# Substitutions in a minibinder against a UBP-type domain-containing protein

The target is a UBP-type domain-containing protein from Actinomycetes.

Target sequence: MSECVHVAELPRPEPDPLSETCRECAADGTHPVQLRLCLACGHVGCCDSSVGRHATGHFRSTGHAVMRSFERGESWRWCFADGSIV

Starting binder sequence: EPEFARFIEEALASGKSWLVFRATVGGITFSLHLQNAENLGYVKLIEQDPEGRARVYRFDIDRPEDREALEEAFEFFREYSEEGEPEFVIP

Predicted complex (target, then binder):
Amino acid sequence: MSECVHVAELPRPEPDPLSETCRECAADGTHPVQLRLCLACGHVGCCDSSVGRHATGHFRSTGHAVMRSFERGESWRWCFADGSIV
Amino acid sequence: EPEFARFIEEALASGKSWLVFRATVGGITFSLHLQNAENLGYVKLIEQDPEGRARVYRFDIDRPEDREALEEAFEFFREYSEEGEPEFVIP
């Protein structure tokens, strides 16, 4: 089983979301297209189809490599460092 | 259609999410994304106005009705896409 090392270091249980939506989008006056949850700290950011790309920005500023979809009915996780679904 | 089916099979096998096509018509940007999850594949159509407001439609590759709609969307994007080849889009 090829498991990402960044997943192995995630807190358990998963952090609570720090917000219900992307606060950077609210501050910028932009619209989040879809939301992502940082699994290291609970940051909620917008996806790369959004003008703000705030989930990617969060990875770049913090090094927190693993997030999951924060959309209803989706459970997939993404590792920014590995560039893959994990 | 063989081209569409092959693309979907390759994208699902990769485990990656893809921006498959993008087109702008009448000021509205349409993009087609394949997002993969374990044992499930979703295709999303995203419509964005110039202000960035969006509607997201999700299609389940395993549902016949959704697959038919995706094949029609594929033909639209073949004709109108601003980019000729799918690119890896994160996230």

All complexes here are computed models, and all binding outcomes are predicted from them rather than measured.

## Design 1: K44H+F88I

Problem: Is K44H+F88I predicted to improve binding, or is it a liability?

Solution: It is a predicted liability. In the starting design, Lys44 on binder strand 3 hydrogen-bonds to target Gln34 and forms a salt bridge with target Glu74, while the binder's loop residue Phe88 has no steady partner. The variant cannot be placed reliably on the target. Histidine, shorter and mostly uncharged, may be a poor stand-in for lysine, though F88I could also contribute. The starting design stays.

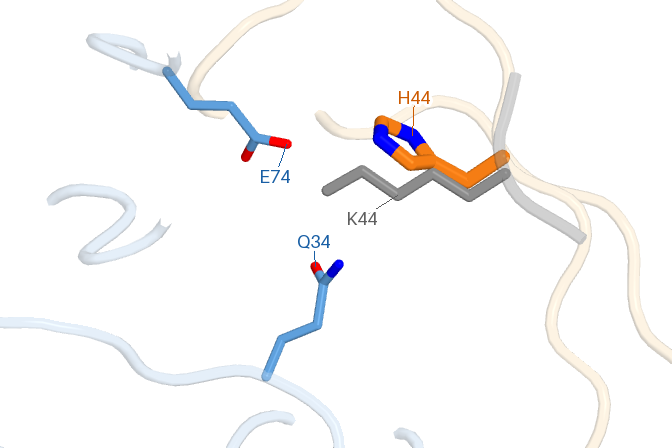
K44H is overlaid on the earlier pose near target Gln34 and Glu74, with the old side chain gray, the new one orange and target residues blue. Dashes in these pictures mark polar contacts in a single prediction; a bond that most other predictions lack is treated as absent in the text.

## Design 2: Q35Y+P91F

Problem: Would you expect Q35Y+P91F to loosen this binder's hold on the target?

Solution: No, the predicted hold is about the same. On binder strand 2, Gln35 rests against target Trp76, whereas Tyr35 hydrogen-bonds to target Gln34. The binder's terminal Pro91 makes backbone hydrogen bonds to target Arg36 and Asp48 and nestles among Asp48, Met67, Trp78 and Phe80. Phe91 instead lies against target Trp76, Trp78 and Ile85. The new contacts may roughly repay the lost ones. Neither substitution is kept.

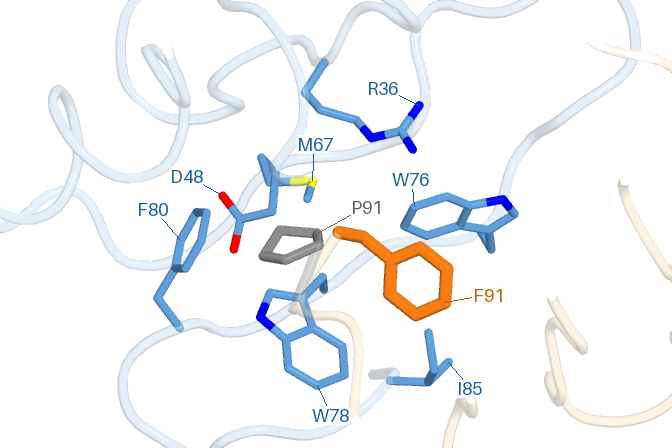
P91F is shown with target Arg36, Asp48, Met67, Trp76, Trp78, Phe80 and Ile85.

## Design 3: V56L+P91Y

Problem: What is the expected affinity change for the V56L+P91Y variant?

Solution: A decrease is expected. Val56 on binder strand 4 sits against target Gln34, and Pro91 ties the binder's tail to target Arg36 and Asp48. Both replacements are bulkier, and no dependable binding arrangement emerges. Crowding is possible, but design 2 accommodates an aromatic ring at position 91, so size there is an incomplete explanation. Both are dropped.

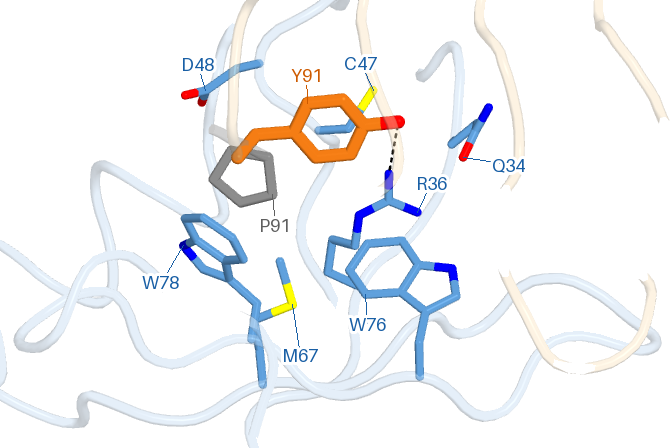
P91Y appears among target residues including Arg36, Asp48, Met67 and Trp78.

## Design 4: S17T+K44M+P91L

Problem: Is S17T+K44M+P91L predicted to disrupt the binder's association with the target?

Solution: Yes, the modelled association is disrupted. The binder's loop residue Ser17 only grazes target Ile85, but its Lys44 and Pro91 are well engaged. Methionine cannot reproduce lysine's bonds to target Gln34 and Glu74, and leucine lacks proline's rigid ring. Either loss could matter, although the variant's placement is too uncertain to tell. The starting design remains the best design so far.

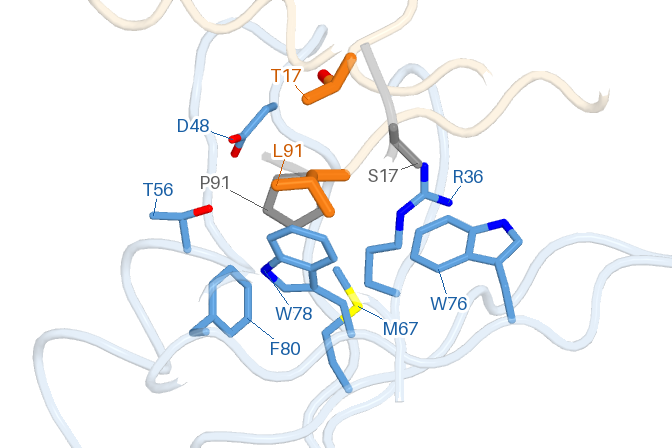
P91L and S17T are shown with target residues including Arg36, Asp48, Trp78 and Phe80.

## Design 5: N36L+A37Q+R53T

Problem: Would ordering N36L+A37Q+R53T be expected to give me a better binder than I have now?

Solution: No, the prediction is a worse binder. All three positions lie in binder loops: Asn36 has no lasting contact, Ala37 touches target Trp76, and Arg53 leans on target His31. Glutamine may be too large beside the tryptophan, or threonine too short to reach the histidine, but there is no trustworthy pose to check. None is carried forward.

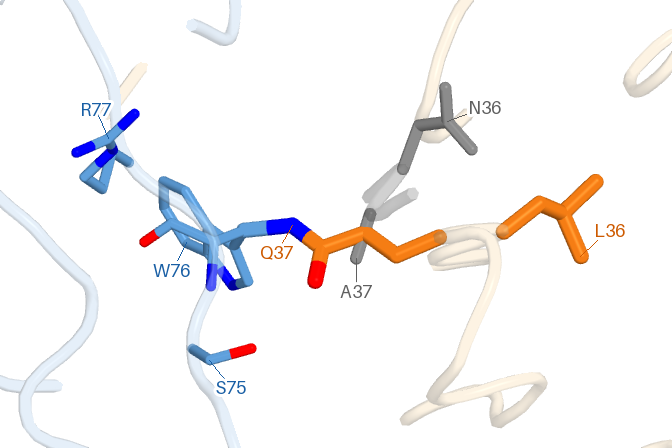
A37Q and N36L are shown with target Ser75, Trp76 and Arg77.

## Design 6: I46W+R58D+I90F

Problem: Can you tell me whether the I46W+R58D+I90F variant gains or loses predicted affinity?

Solution: It loses predicted affinity. Binder Ile46 on strand 3 meets target Val33, tail residue Ile90 meets target Trp78, and Arg58 on strand 4 brushes target Arg72, Gly73 and Glu74. The variant's position is unresolved. The aromatic replacements may not fit where isoleucine does, and Asp58 may repel target Glu74. All three are discarded.

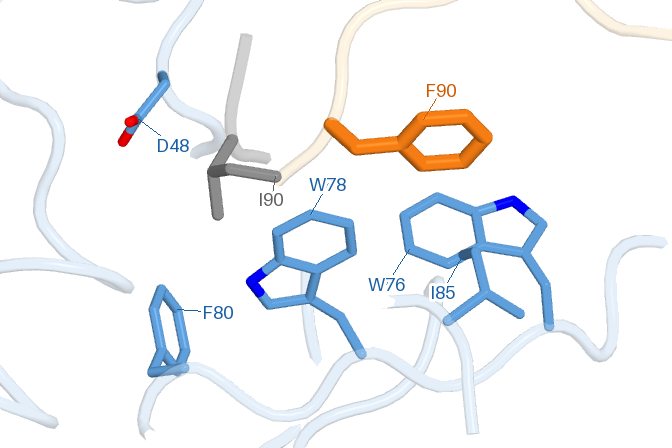
I90F is shown with target Asp48, Trp76, Trp78, Phe80 and Ile85.

## Design 7: S17D+V89R

Problem: Does S17D+V89R improve predicted binding, or is it a liability?

Solution: It improves predicted binding. Where binder Ser17 hardly reaches target Ile85, Asp17 packs against it and hydrogen-bonds to its backbone. In the binder's tail, the previously unengaged position 89 now puts an arginine near the target's Arg53, an unpromising pairing of like charges.

The pose also shifts. Binder Ile90 moves from target Trp78 to Asp48, while binder Pro91 gains target Trp76 and loses its Phe80 contact and backbone bond to Asp48. The benefit may come from Asp17 or from this resettling. Both substitutions are kept in the new best design so far.

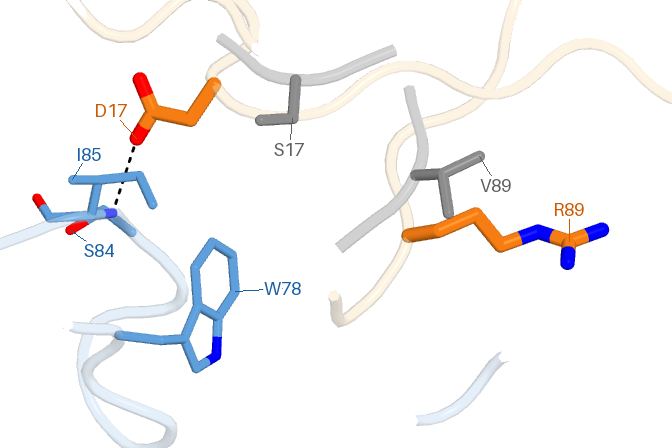
S17D and V89R are shown with target Trp78, Ser84 and Ile85, the old binder overlaid on the new pose.

## Design 8: F74A+E79R+I90N

Problem: Would you expect F74A+E79R+I90N to loosen the binder's hold?

Solution: No, the computed hold is essentially unchanged. Positions 74 and 79 on binder helix 2 make no steady target contact before or after. Binder Ile90 lies against target Asp48 and Phe80; Asn90 keeps Phe80, hydrogen-bonds to target Thr56 and Trp78, and bonds through its backbone to Asp48. Binder Trp18 also gains contact with target Trp78. The helix substitutions may offset these additions, perhaps by unsettling the fold. None is adopted here.

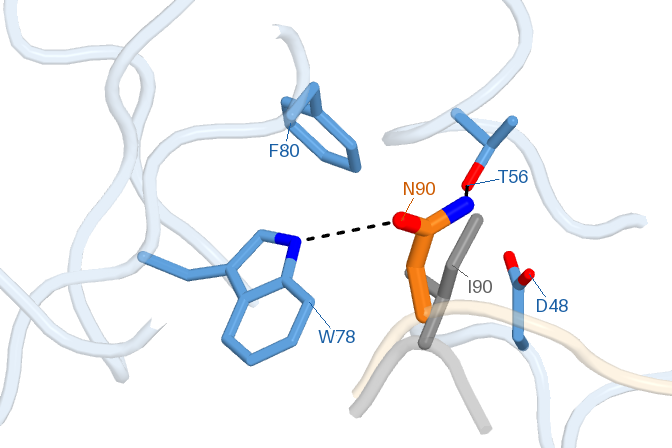
I90N is shown with target Asp48, Thr56, Trp78 and Phe80.

## Design 9: H33F+E51D+F88A

Problem: What affinity change is expected for H33F+E51D+F88A?

Solution: A large decrease is expected. His33 on binder strand 2 lightly touches target Ser49, the binder's loop residue Glu51 skims target His31, and binder Phe88 now rests on target Trp78. No convincing complex forms with the variant. Alanine removes an aromatic partner for the tryptophan, and Phe33 cannot hydrogen-bond to the serine; either might contribute. The best design so far is still design 7.

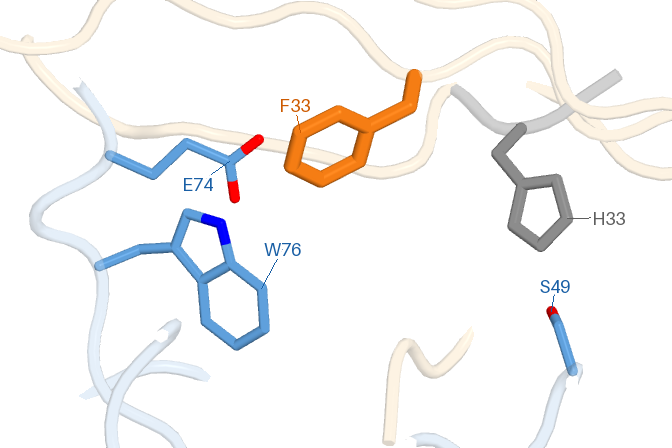
H33F is shown with target Ser49, Glu74 and Trp76.

## Design 10: F7A+S31E+A54P

Problem: Does F7A+S31E+A54P disrupt the modelled association with the target?

Solution: No, association is predicted to be promoted. On binder strand 2, Ser31 has no steady partner, but the longer Glu31 reaches target Ser49 with a hydrogen bond. Binder Pro54 keeps alanine's contact with target Val33 and may stiffen its loop. Position 7 on binder helix 1 stays out of contact, while binder Trp18 picks up target Ile85. The new bond is a plausible contributor, though not isolated. All three join the best design so far.

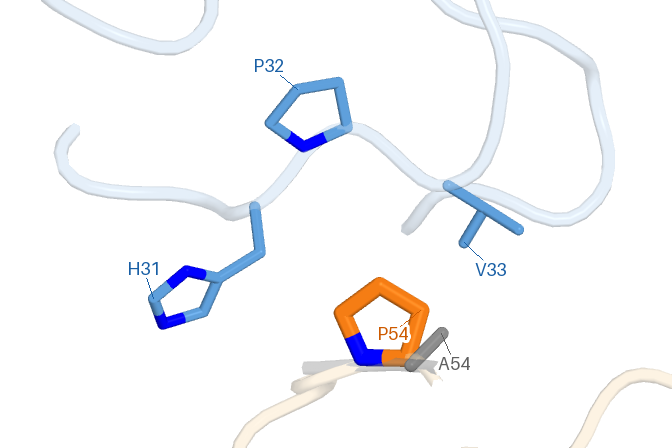
A54P is shown with target His31, Pro32 and Val33.

## Design 11: K44H+I46L

Problem: Would ordering K44H+I46L give me a better predicted binder than I have now?

Solution: No, a far worse binder is predicted. On binder strand 3, Lys44 packs against and hydrogen-bonds to target Gln34 and pairs with Glu74, while Ile46 touches target Val33. The variant finds no reliable seat. Histidine's appearance in design 1 as well suggests that lysine's reach and charge matter, though leucine's different branching could add to the cost. Neither is kept.

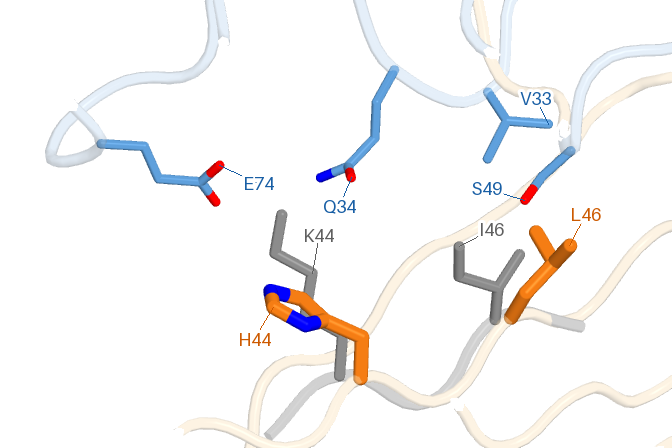
K44H and I46L are overlaid on the earlier pose with target Val33, Gln34, Ser49 and Glu74.

## Design 12: K44L+I90Y

Problem: Does the K44L+I90Y variant gain or lose computed affinity?

Solution: It loses a great deal of computed affinity. Leucine at binder position 44 can form neither the hydrogen bond to target Gln34 nor the salt bridge to Glu74. In the tail, tyrosine brings a large ring where binder Ile90 meets target Asp48 and Phe80. Lost polar bonds and crowding are both plausible, but the new contacts cannot be established. Design 10 stands.

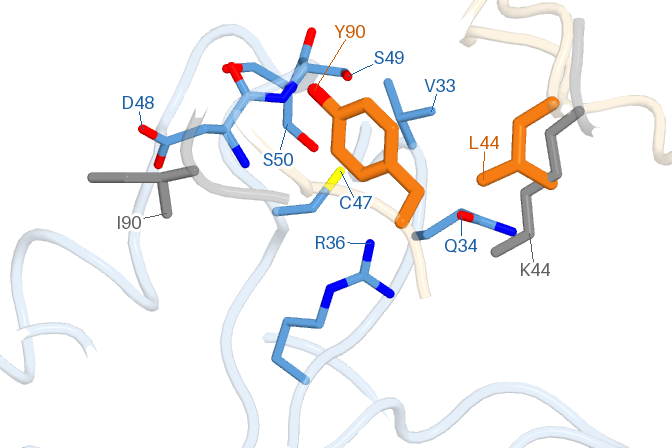
I90Y and K44L are overlaid on the earlier pose with target residues including Gln34, Arg36 and Asp48.

## Design 13: V56Q+P91N

Problem: Should V56Q+P91N be expected to improve binding, or is it a liability?

Solution: It is a severe predicted liability. Binder Val56 sits at the edge of target Val33 and Gln34, and binder Pro91 lies against target Trp76 and Trp78. Both become polar amides, and the binding geometry becomes uncertain. Asparagine probably suits the tryptophan faces less well than proline's nonpolar ring, though V56Q may share the blame. Both are set aside.

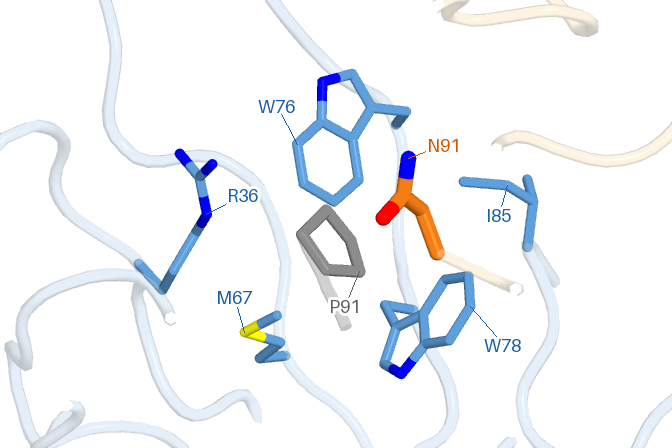
P91N is overlaid on the earlier pose with target Arg36, Met67, Trp76, Trp78 and Ile85.

## Design 14: Y42N+P91I

Problem: Would you expect Y42N+P91I to loosen the hold on the target?

Solution: Yes, the predicted hold loosens sharply. Tyr42 on binder strand 3 lies along target Glu74, which the shorter asparagine may not reach. Isoleucine keeps binder position 91 nonpolar but lacks the ring that meets target Trp76 and Trp78. Shape may therefore matter at either site, although no credible pose confirms it. Neither substitution is retained.

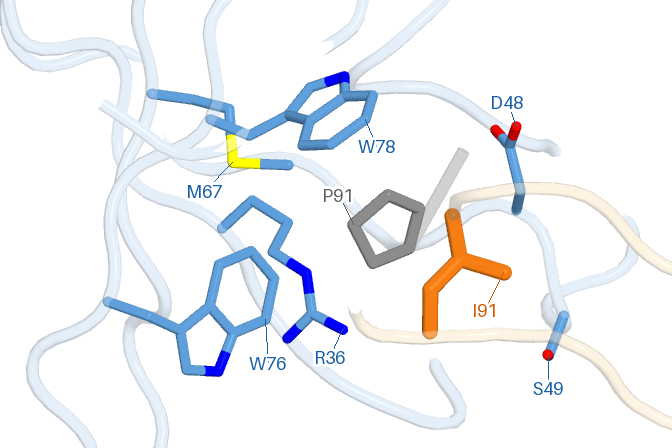
P91I appears among target residues including Met67, Trp76 and Trp78.

## Design 15: K44R+E51Q+R58Q

Problem: What is the expected affinity change for K44R+E51Q+R58Q?

Solution: The prediction is a decrease. Binder Arg44 preserves lysine's bonds to target Gln34 and Glu74 but brings its positive charge close to target Arg36. Binder Arg58 has a salt bridge with target Glu74, which the neutral Gln58 scarcely touches. Binder position 51 still just grazes target His31.

Less favorable electrostatics may outweigh the new packing of binder Gln35 against target Ile85 and binder Tyr42 against target Trp76. The best design so far remains design 10.

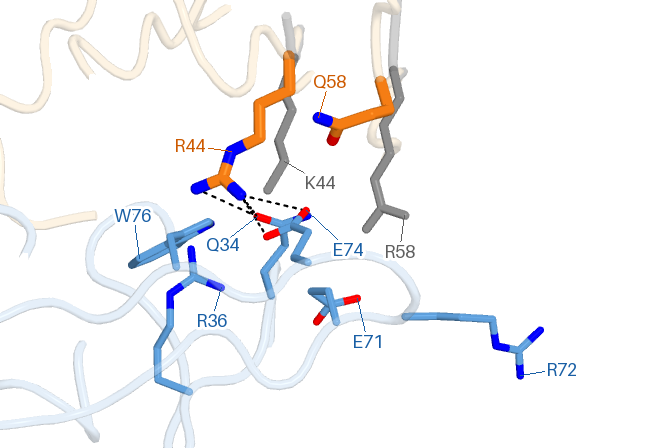
K44R and R58Q are shown with target residues including Gln34, Arg36 and Glu74.

## Design 16: N36L+I90N

Problem: Is N36L+I90N expected to disrupt association with the target?

Solution: No, predicted association is strongly promoted. Binder loop position 36 has no steady contact as either residue. Binder Asn90 gives up isoleucine's packing against target Asp48, keeps Phe80, and hydrogen-bonds to Thr56 and Trp78, suiting an amide that can both donate and accept.

Elsewhere, binder Lys44 gains a hydrogen bond to target Ser49 but loses its Gln34 packing and Glu74 salt bridge, and binder Ile46 leaves target Val33. Target His31 gains a backbone hydrogen bond from binder Glu51 and packing from binder Pro54.

Asn90 is a tempting explanation, yet it makes similar bonds in design 8 without a net gain, so the accompanying substitutions appear to matter. Both are kept in the new best design so far.

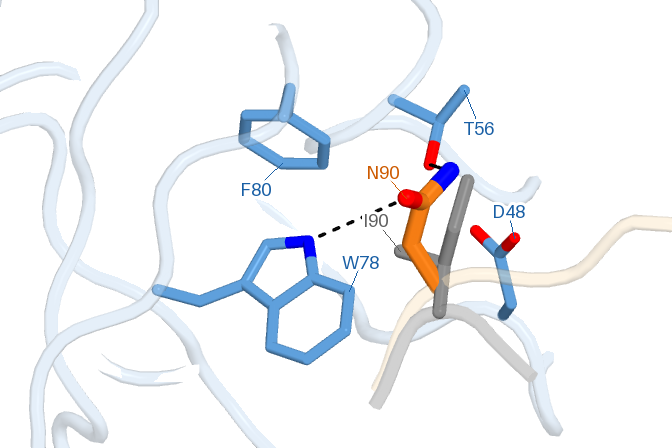
I90N appears beside target Asp48, Thr56, Trp78 and Phe80.

## Design 17: F30Y+A37I

Problem: Would ordering F30Y+A37I be predicted to give me a better binder?

Solution: No, it is modelled as a worse binder. Position 30 on binder strand 2 stays unengaged, while binder Ile37 reaches target Ile85 from a loop position where alanine now has no steady partner. Binder Lys44 and Ile46 regain the contacts they lose in design 16. However, hydrogen bonds disappear between binder Tyr42, Lys44 and Glu51 and target Glu74, Ser49 and His31, respectively. That exchange appears unfavorable, and neither substitution is kept.

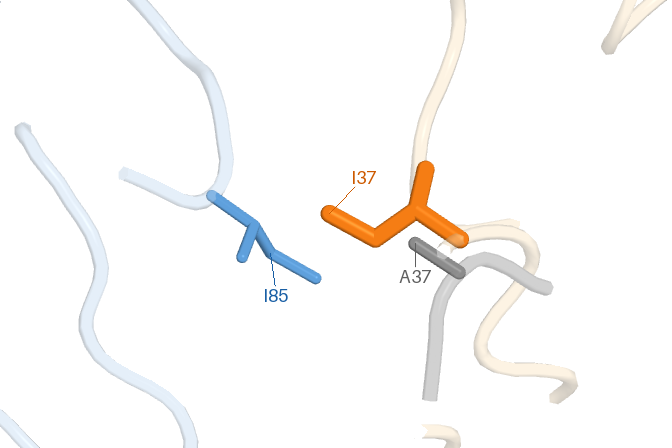
A37I is shown with target Ile85.

## Design 18: E3L+R58K

Problem: Can you tell me whether E3L+R58K gains or loses modelled affinity?

Solution: It loses modelled affinity by a wide margin. Position 3 on binder helix 1 has no steady contact either way. Binder Lys58 retains arginine's hydrogen bond to the target Arg72 backbone and its salt bridge with Glu74, but no longer packs against Glu74. The other contacts rearrange as in design 17. Arginine's broad, flat end may help hold the interface in register, though the contacts do not fully explain so large a loss. Both are dropped.

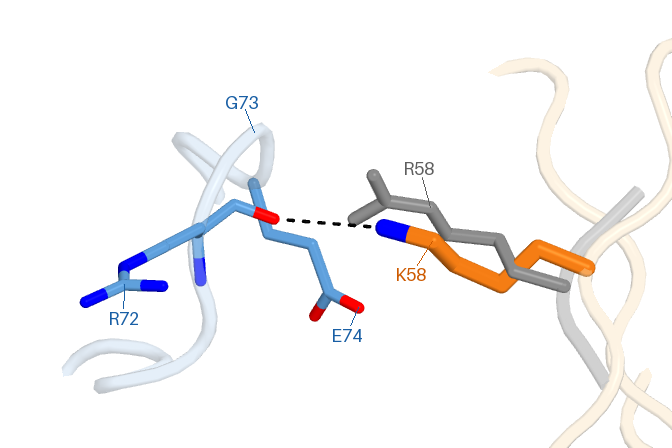
R58K is shown with target Arg72, Gly73 and Glu74.

## The resulting binder: F7A+S17D+S31E+N36L+A54P+V89R+I90N

Design 16 is the best overall, combining its own substitutions with those of designs 7 and 10. Its interface is modelled with confidence, and it is predicted to bind far better than the starting design.

Final binder sequence: EPEFARAIEEALASGKDWLVFRATVGGITFELHLQLAENLGYVKLIEQDPEGRPRVYRFDIDRPEDREALEEAFEFFREYSEEGEPEFRNP

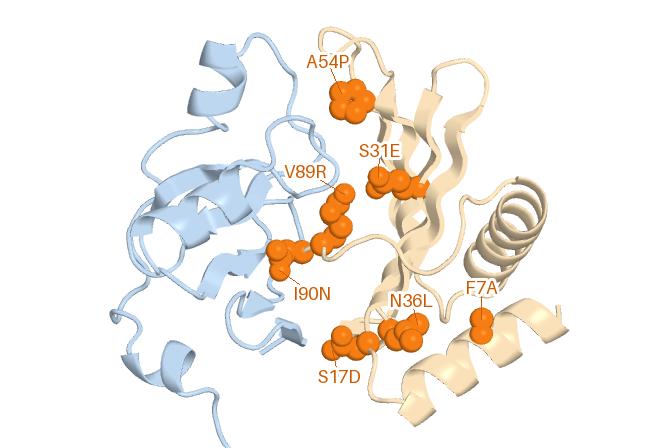
The whole final complex shows the target in pale blue, the binder in pale orange, and side chains that differ from the start as orange spheres.

## What this target wants from a binder

The predictions favor polar side chains along the binder's strands: Glu31 and His33 for target Ser49, Lys44 for target Gln34 and Ser49, and Tyr42 and Arg58 for target Glu74. Beside them, the binder's compact, nonpolar Pro54 and Val56 cover target His31, Val33 and Gln34.

At the target's aromatic patch, they favor a small amide at binder position 90, bonding to target Thr56 and Trp78, followed by Pro91 against target Trp76 and Trp78. Binder Trp18, Gln35 and Glu38 also pack around target Trp76.

Because every substitution is tested in company, advice on single positions is an inference. The predictions discourage replacing binder Lys44 or Arg58, even with another positive residue, and putting aromatic rings at position 90. They also favor leaving Pro91 alone: only the design with phenylalanine there holds level, while those with tyrosine, leucine, isoleucine or asparagine all lose predicted affinity.